# Nanobody substitutions against a Xanthomonas oryzae calmodulin-lysine N-methyltransferase

Target, calmodulin-lysine N-methyltransferase from Xanthomonas oryzae (possibly one domain of it): MVFEKVFQGRLFGQVWPAGQLLAEAMATRAIEGKRILELGCGLGLASLVLRRRGADVVASDYHPLAEVFLAYNAALNALKSVPYRRLDWDAGAQNMGQFDMIIASDVLYETRHASMLAKLIPELAKPSCEIVISDPGRGNANALRACWPTSASR

Starting nanobody, numbered sequentially rather than by an antibody scheme: QVQLQESGGGLVQAGGSLRLTCALSERIIGFDIVGWFRQPPGKEREFVASLDVRDGETHYTDSVKGRFTISRDNAENTLYLQMNSLKTEDTAVYYCAAMKMRPGGVIVITFYWGQGTQVTVSS

This is the structural model for those sequences.
Amino acid sequence: MVFEKVFQGRLFGQVWPAGQLLAEAMATRAIEGKRILELGCGLGLASLVLRRRGADVVASDYHPLAEVFLAYNAALNALKSVPYRRLDWDAGAQNMGQFDMIIASDVLYETRHASMLAKLIPELAKPSCEIVISDPGRGNANALRACWPTSASR
Amino acid sequence: QVQLQESGGGLVQAGGSLRLTCALSERIIGFDIVGWFRQPPGKEREFVASLDVRDGETHYTDSVKGRFTISRDNAENTLYLQMNSLKTEDTAVYYCAAMKMRPGGVIVITFYWGQGTQVTVSS
Repeated sequence: MVFEKVFQGRLFGQVWPAGQLLAEAMATRAIEGKRILELGCGLGLASLVLRRRGADVVASDYHPLAEVFLAYNAALNALKSVPYRRLDWDAGAQNMGQFDMIIASDVLYETRHASMLAKLIPELAKPSCEIVISDPGRGNANALRACWPTSASR
Repeated sequence: QVQLQESGGGLVQAGGSLRLTCALSERIIGFDIVGWFRQPPGKEREFVASLDVRDGETHYTDSVKGRFTISRDNAENTLYLQMNSLKTEDTAVYYCAAMKMRPGGVIVITFYWGQGTQVTVSS
């Protein structure tokens, strides 16, 4: 487990299975030359893994405590601070720039969130962008379809 | 590197028609979803139309239903957007987009789009 092997249990806060899965993927994924954004970072375990690897990563969340926990956990593990942006998905891209890779965990639980991501990702994606999502269930195909907007009536 | 190149934009009078073309550098059957987005002046990029490559299902945003048709030519690796009964509010930069998906416990989506083509609808 990345939490125990990489951080030796020195992470303040709750780590959920999907967050661990995403962090494991980020421990080995190709990152060279990529600008990376984590959406809904929570404690930012995946961002911390990427920061330790020297990646160009920005973490983001809506909840104000996410920045505090991310900064504390980076310091606890002798890592440089991870750049952070508060991001409200309803407000759109908000001058975030564009990214080569966008990562997220636990973001496909609700149809509302999938719809918001489907609108947000095209604004944040460079012309070629890899989106890596950890999904705790076996509904992967349906979750991926939900990432593309449909003609849902308003 | 996957590349998407839009063409067919231009100036057209309200009520007129345009056909947008998107050339893909890879075969369309290698993608999961293809589609079109647009960015009106001073607004965020928004969804227009999509086509699911596997089953051929299409989806449209409400404001273009019945007027726009997404289609493809697999042999030519080309995606089309036929735009009929154009309105001034259809003025935008139109972007072709494509998505590949790798399922699993970690889902990998690769999203591609082009540089866009300007469509201007005059009254």

All structures and effects described here come from a structure prediction model, so real binding may differ.

## G104A

For the G104A variant, predicted binding strength stays about the same. G104 in CDR3 only grazes target N140, and alanine makes no steady contact. Nearby, binder G105 loses a backbone hydrogen bond to target D135 while binder V106 gains packing, which may even out. The starting design remains the parent, the best design so far.

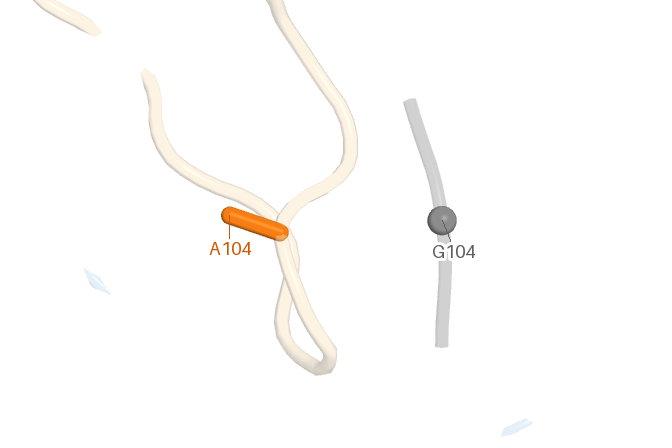
G104A, with the old binder laid onto the new pose and no target residue near enough to draw; close-ups show old side chains in gray, new ones in orange and target residues in blue. Dashes in these pictures mark polar contacts in a single prediction; a bond that most other predictions lack is treated as absent in the text.

## I33N

When I33N is introduced, the modelled complex is tighter. This CDR1 position packs against target W148 as either isoleucine or asparagine, and the G105 backbone bond to target D135 disappears, so the contacts do not explain the gain. This variant becomes the parent.

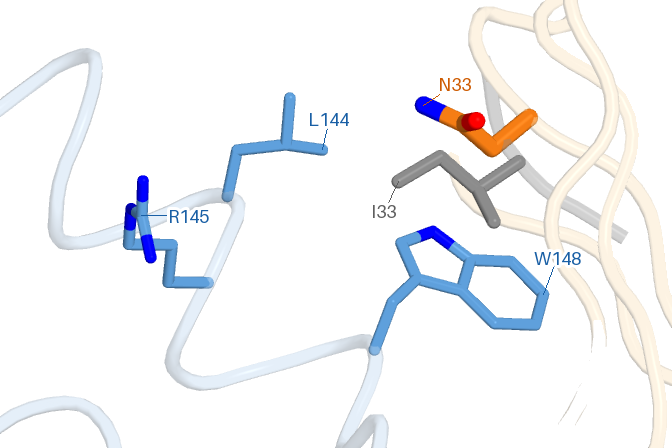
I33N with target L144, R145 and W148.

## D32S/P103R

D32S/P103R is a predicted gain for binding. In CDR1, D32 has no steady contact and serine brushes target R145. In CDR3, position 103 trades a light touch on target N140 for one on A141. The pose shifts, loosening framework contacts while binder V106 settles on target V132 and S134, and binder F111 on C147. That reseating may be what helps, though neither substitution can be credited alone. Both carry forward.

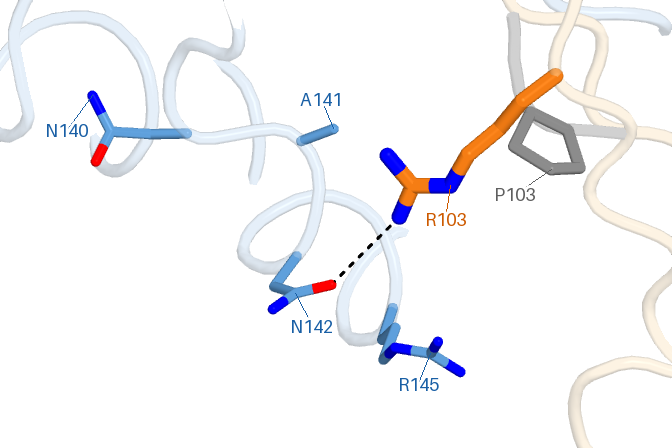
P103R with target N140, A141, N142 and R145.

## V108Q

For the V108Q variant, predicted binding weakens. The CDR3 valine rests on target R29, E130 and V132, whereas glutamine only hydrogen-bonds to R29. That bond probably cannot repay the lost packing, and β-branched valine also suits a strand-like backbone. V108 stays.

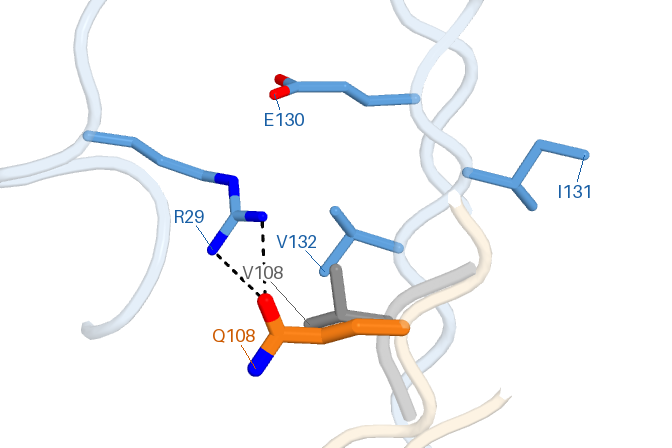
V108Q with target R29, E130, I131 and V132.

## S32Q/M99L

With S32Q/M99L, the complex is predicted to be tighter. Where serine barely reaches target R145, Q32 packs against it and hydrogen-bonds to it through the binder backbone. In CDR3, L99 keeps methionine's contacts with target R145 and W148 and adds A146 and C147. Both seem to improve the fit against this target loop, but their shares cannot be separated. This is the new parent.

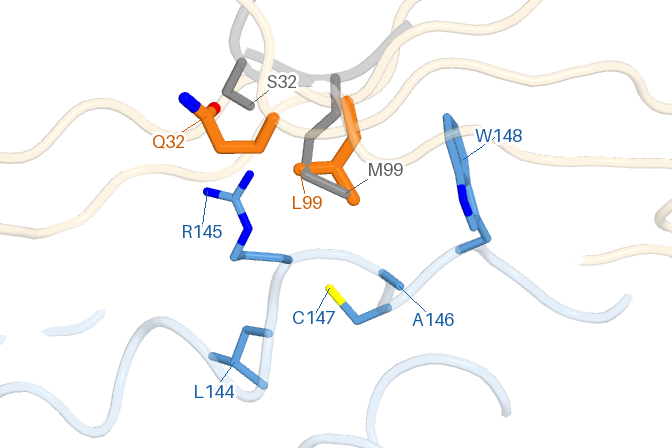
M99L and S32Q with target L144, R145, A146, C147 and W148.

## N33L/D52W

N33L/D52W is a large loss for predicted binding. In the parent, N33 now hydrogen-bonds to the backbone of target R145, and D52 in CDR2 forms a salt bridge with that arginine. Neither replacement can do the same: L33 only packs on target W148, and W52 on L144. The pose shifts and binder Q32 also lets go of R145. Hydrophobic bulk looks like a poor trade for this polar network, and the parent stands.

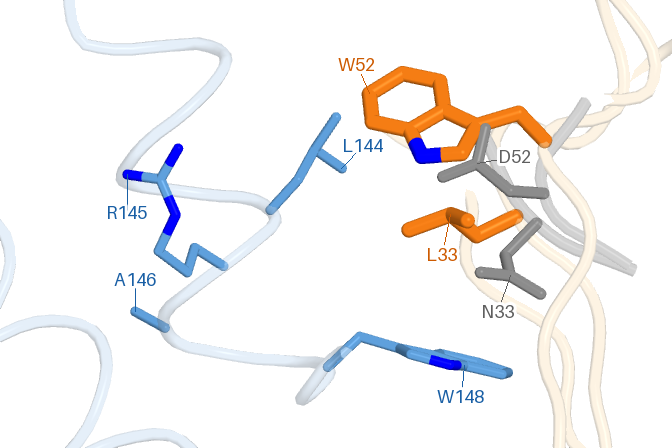
N33L and D52W with target L144, R145, A146 and W148.

## F111Q

For the F111Q variant, predicted binding drops sharply. F111 in CDR3 sits among target C129, I131, C147, W148 and P149, a largely nonpolar patch well suited to an aromatic ring. Glutamine only skims the area, and the CDR1 hydrogen bonds to target R145 vanish too. This single change suggests that F111 anchors the interface, and it is retained.

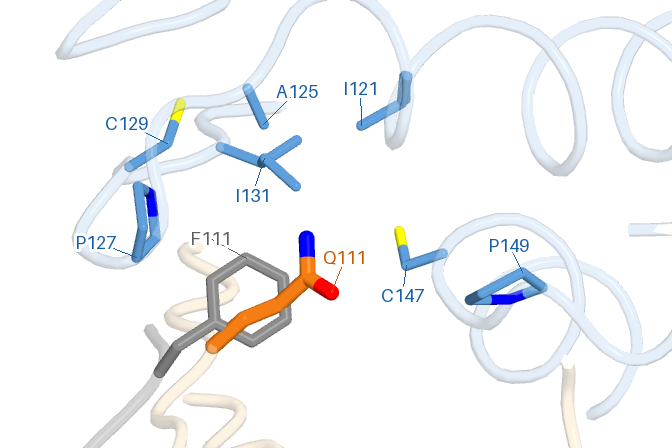
F111Q with target I121, A125, P127, C129, I131, C147 and P149.

## G35E/S50G

When G35E/S50G is introduced, the modelled complex is much weaker. G35 in CDR1 and S50 in CDR2 both lightly touch target W148. E35 packs on target P149 instead, and G50 makes no steady contact. The pose moves, costing binder N33 its hold on target W148 and R145. Glutamate may crowd the space that glycine leaves for the tryptophan, although S50G could contribute. Neither is kept.

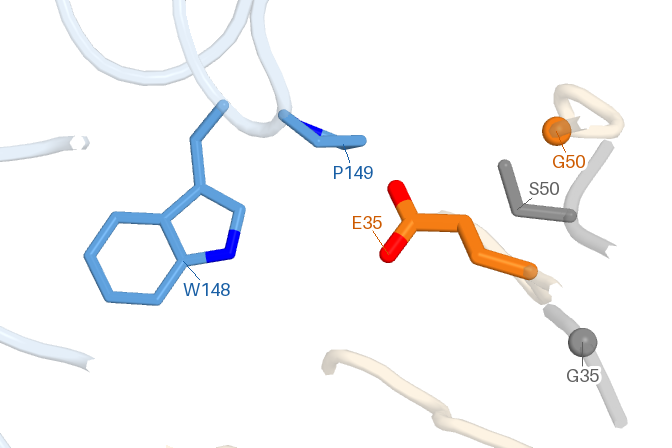
G35E and S50G with target W148 and P149.

## V106N/I109M

V106N/I109M is a major predicted loss. In the parent's CDR3, V106 packs on target A25, V132 and S134, while I109 pairs backbones with target I131 and packs on I131, L144 and C147. N106 moves to target L21 and P136, and M109 pairs with target I133.

The strand pairing slips by two residues, and the CDR1 bonds to target R145 break. The original β-branched side chains plausibly help set the register, so they stay.

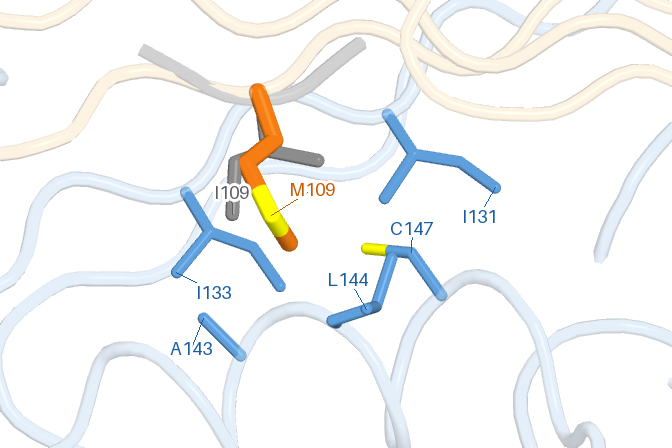
I109M, with the old binder laid onto the new pose, and target I131, I133, A143, L144 and C147.

## V108D/F111Y

For the V108D/F111Y variant, expected binding strength falls. D108 exchanges valine's packing on target E130 and V132 for a salt bridge with R29. Y111 keeps phenylalanine's contacts and adds a hydrogen bond to the target C147 backbone. The loss echoes V108Q, pointing to position 108, but tyrosine's effect is not isolated. The parent is unchanged.

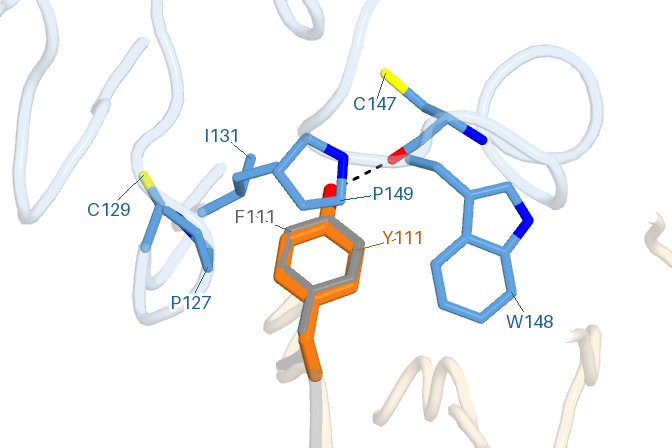
F111Y with target P127, C129, I131, C147, W148 and P149.

## N33D/F111M

With N33D/F111M, the predicted complex is far weaker. D33 forms a salt bridge with target R145 in place of asparagine's backbone bond and W148 packing. M111 retains only W148 from the target patch that phenylalanine fills. Either could hurt, though the result fits position 111 needing a ring as well as hydrophobicity. Both are dropped.

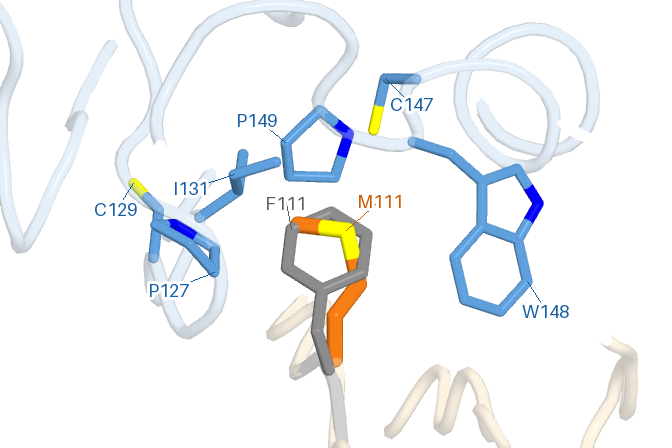
F111M with target P127, C129, I131, C147, W148 and P149.

## I29S/M101I

I29S/M101I is roughly neutral for predicted binding. CDR1 position 29 has no steady target contact before or after. In CDR3, M101 packs on target A141 and L144, whereas isoleucine packs on R145, perhaps an even exchange. The parent stays.

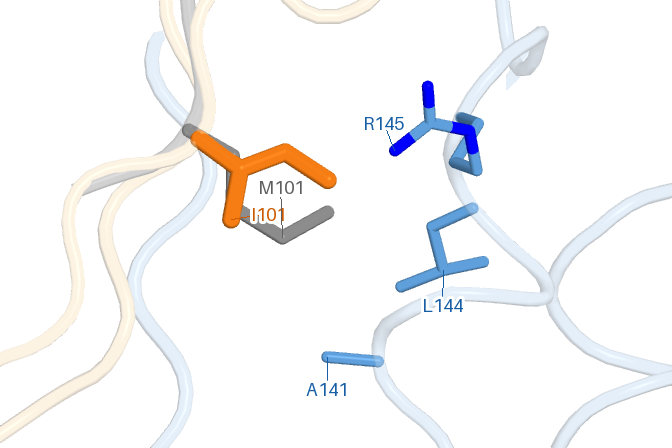
M101I with target A141, L144 and R145.

## L99Q/F111Q

For the L99Q/F111Q variant, computed binding is greatly reduced. Q99 gains a hydrogen bond to the target R145 backbone but gives up leucine's packing on A146 and C147. Q111 holds only W148 of the target patch. F111Q is very damaging alone, so all we learn about L99Q is that it offers no rescue. Neither carries forward.

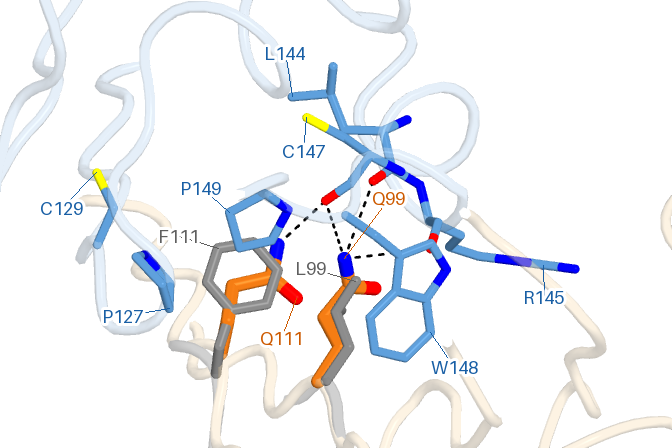
F111Q and L99Q with target P127, C129, L144, R145, C147, W148 and P149.

## D52E

When D52E is introduced, the modelled complex is weaker. The salt bridge to target R145 survives, but binder Q32 loses its hydrogen bond to that arginine and binder R54 stops packing on it. The extra methylene probably disturbs the arrangement around R145, so length matters as well as charge. D52 stays.

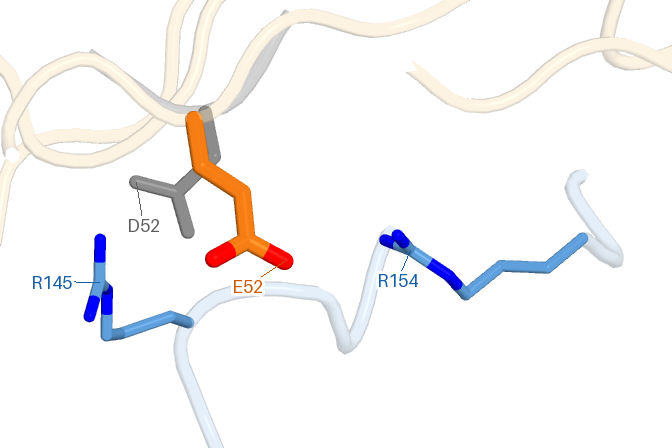
D52E with target R145 and R154.

## M101Y

M101Y is a large predicted loss for binding. Tyrosine keeps methionine's contact with target A141 but not L144. Binder R103 also loses the parent's hydrogen bond to target N142, and binder I109 comes off target C147. Since the isoleucine variant is tolerated, the rigid ring may be too bulky beside this helix. M101 is retained.

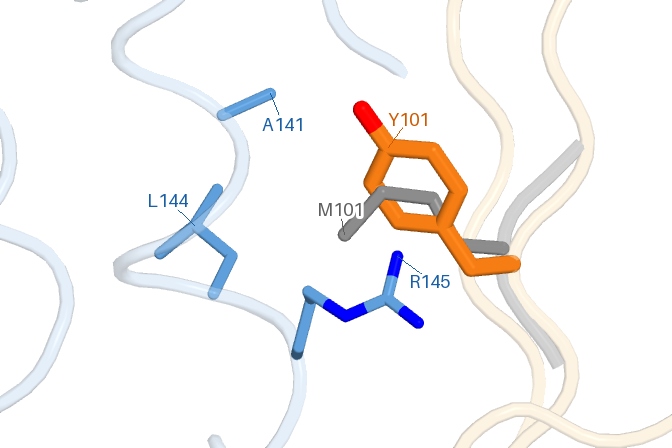
M101Y with target A141, L144 and R145.

## V106F/F111W

For the V106F/F111W variant, predicted binding declines. Both larger side chains keep the old contacts. F106 adds target L21 and L22, while W111 adds target A125 and a hydrogen bond to the C147 backbone. Only binder I109's packing on target C147 is lost, so the contacts explain little, though crowding is possible. The parent stands.

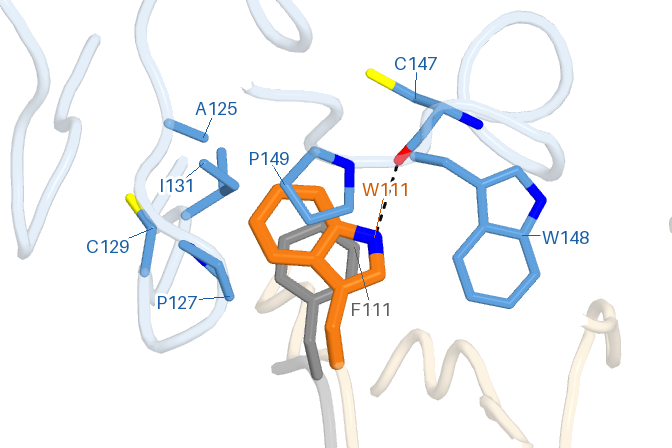
F111W with target A125, P127, C129, I131, C147, W148 and P149.

## R103S/T110N

With R103S/T110N, the complex is expected to be weaker. Serine loses arginine's hydrogen bond to target N142 and makes no steady contact. CDR3 position 110 only brushes the target either way, at C129 and then also E130. The pose shifts and the CDR1 bonds to target R145 go. Losing arginine's reach is a plausible cause, but it is not isolated. Neither substitution is kept.

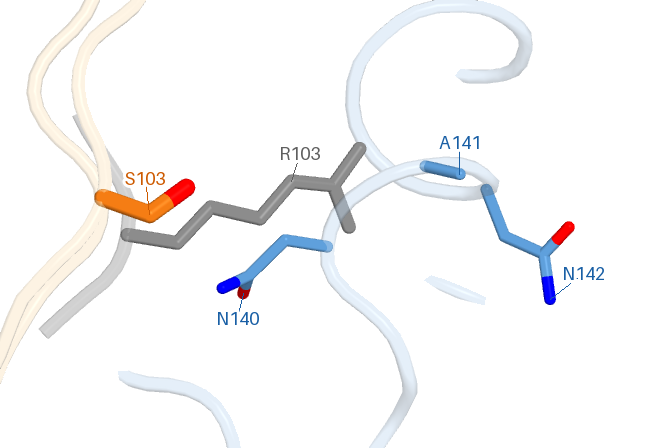
R103S with target N140, A141 and N142.

## N33K

N33K is a severe loss for predicted binding. Lysine packs on target R145 and W148 but lacks asparagine's hydrogen bond to the R145 backbone, and binder L99, I109 and F111 all lose some packing. A long, positive side chain probably fits badly beside the arginine. N33 stays.

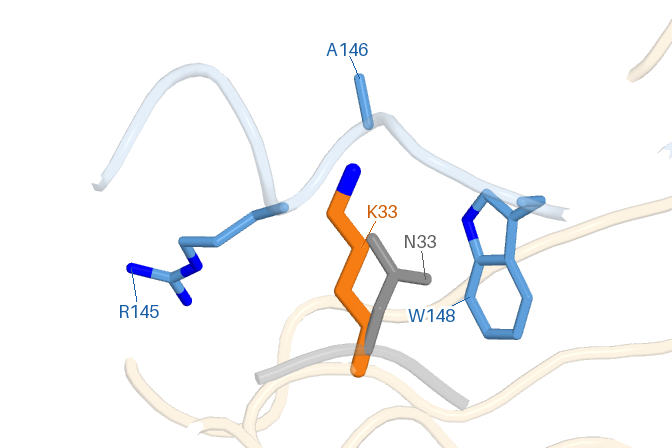
N33K with target R145, A146 and W148.

## The resulting design

The best design overall is the S32Q/M99L variant, which differs from the start by D32Q/I33N/M99L/P103R. It is predicted to bind far better than the start, with a confidently modelled interface.

Its sequence: QVQLQESGGGLVQAGGSLRLTCALSERIIGFQNVGWFRQPPGKEREFVASLDVRDGETHYTDSVKGRFTISRDNAENTLYLQMNSLKTEDTAVYYCAALKMRRGGVIVITFYWGQGTQVTVSS

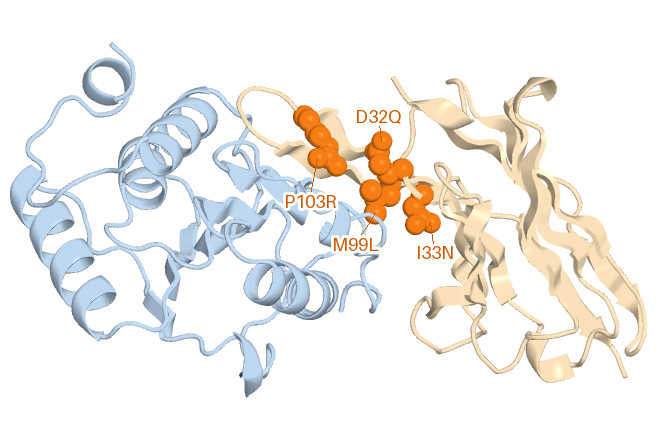
The whole final complex, with the target in pale blue, the binder in pale orange and side chains that differ from the start as orange spheres.

## What this target wants

The predictions favor a CDR3 that pairs with the target's strand, binder I107 with target I133 and binder I109 with target I131, supported by β-branched hydrophobic residues at binder positions 106 to 109. They favor phenylalanine at binder 111 against the nonpolar target patch of C129, I131, C147, W148 and P149, with aliphatic side chains at binder 99 and 101.

Around target R145, they favor a closely fitted polar set of binder Q32, N33 and D52. Binder R103 reaches target N142, and a small residue at binder 35 probably leaves room for target W148.

On the binder, the predictions argue against polar residues at 108, non-aromatic ones at 111, tyrosine at 101, lysine at 33 and glutamate at 52. They also disfavor giving up snug packing for a new hydrogen bond or salt bridge, and adding bulk merely to touch more of the target.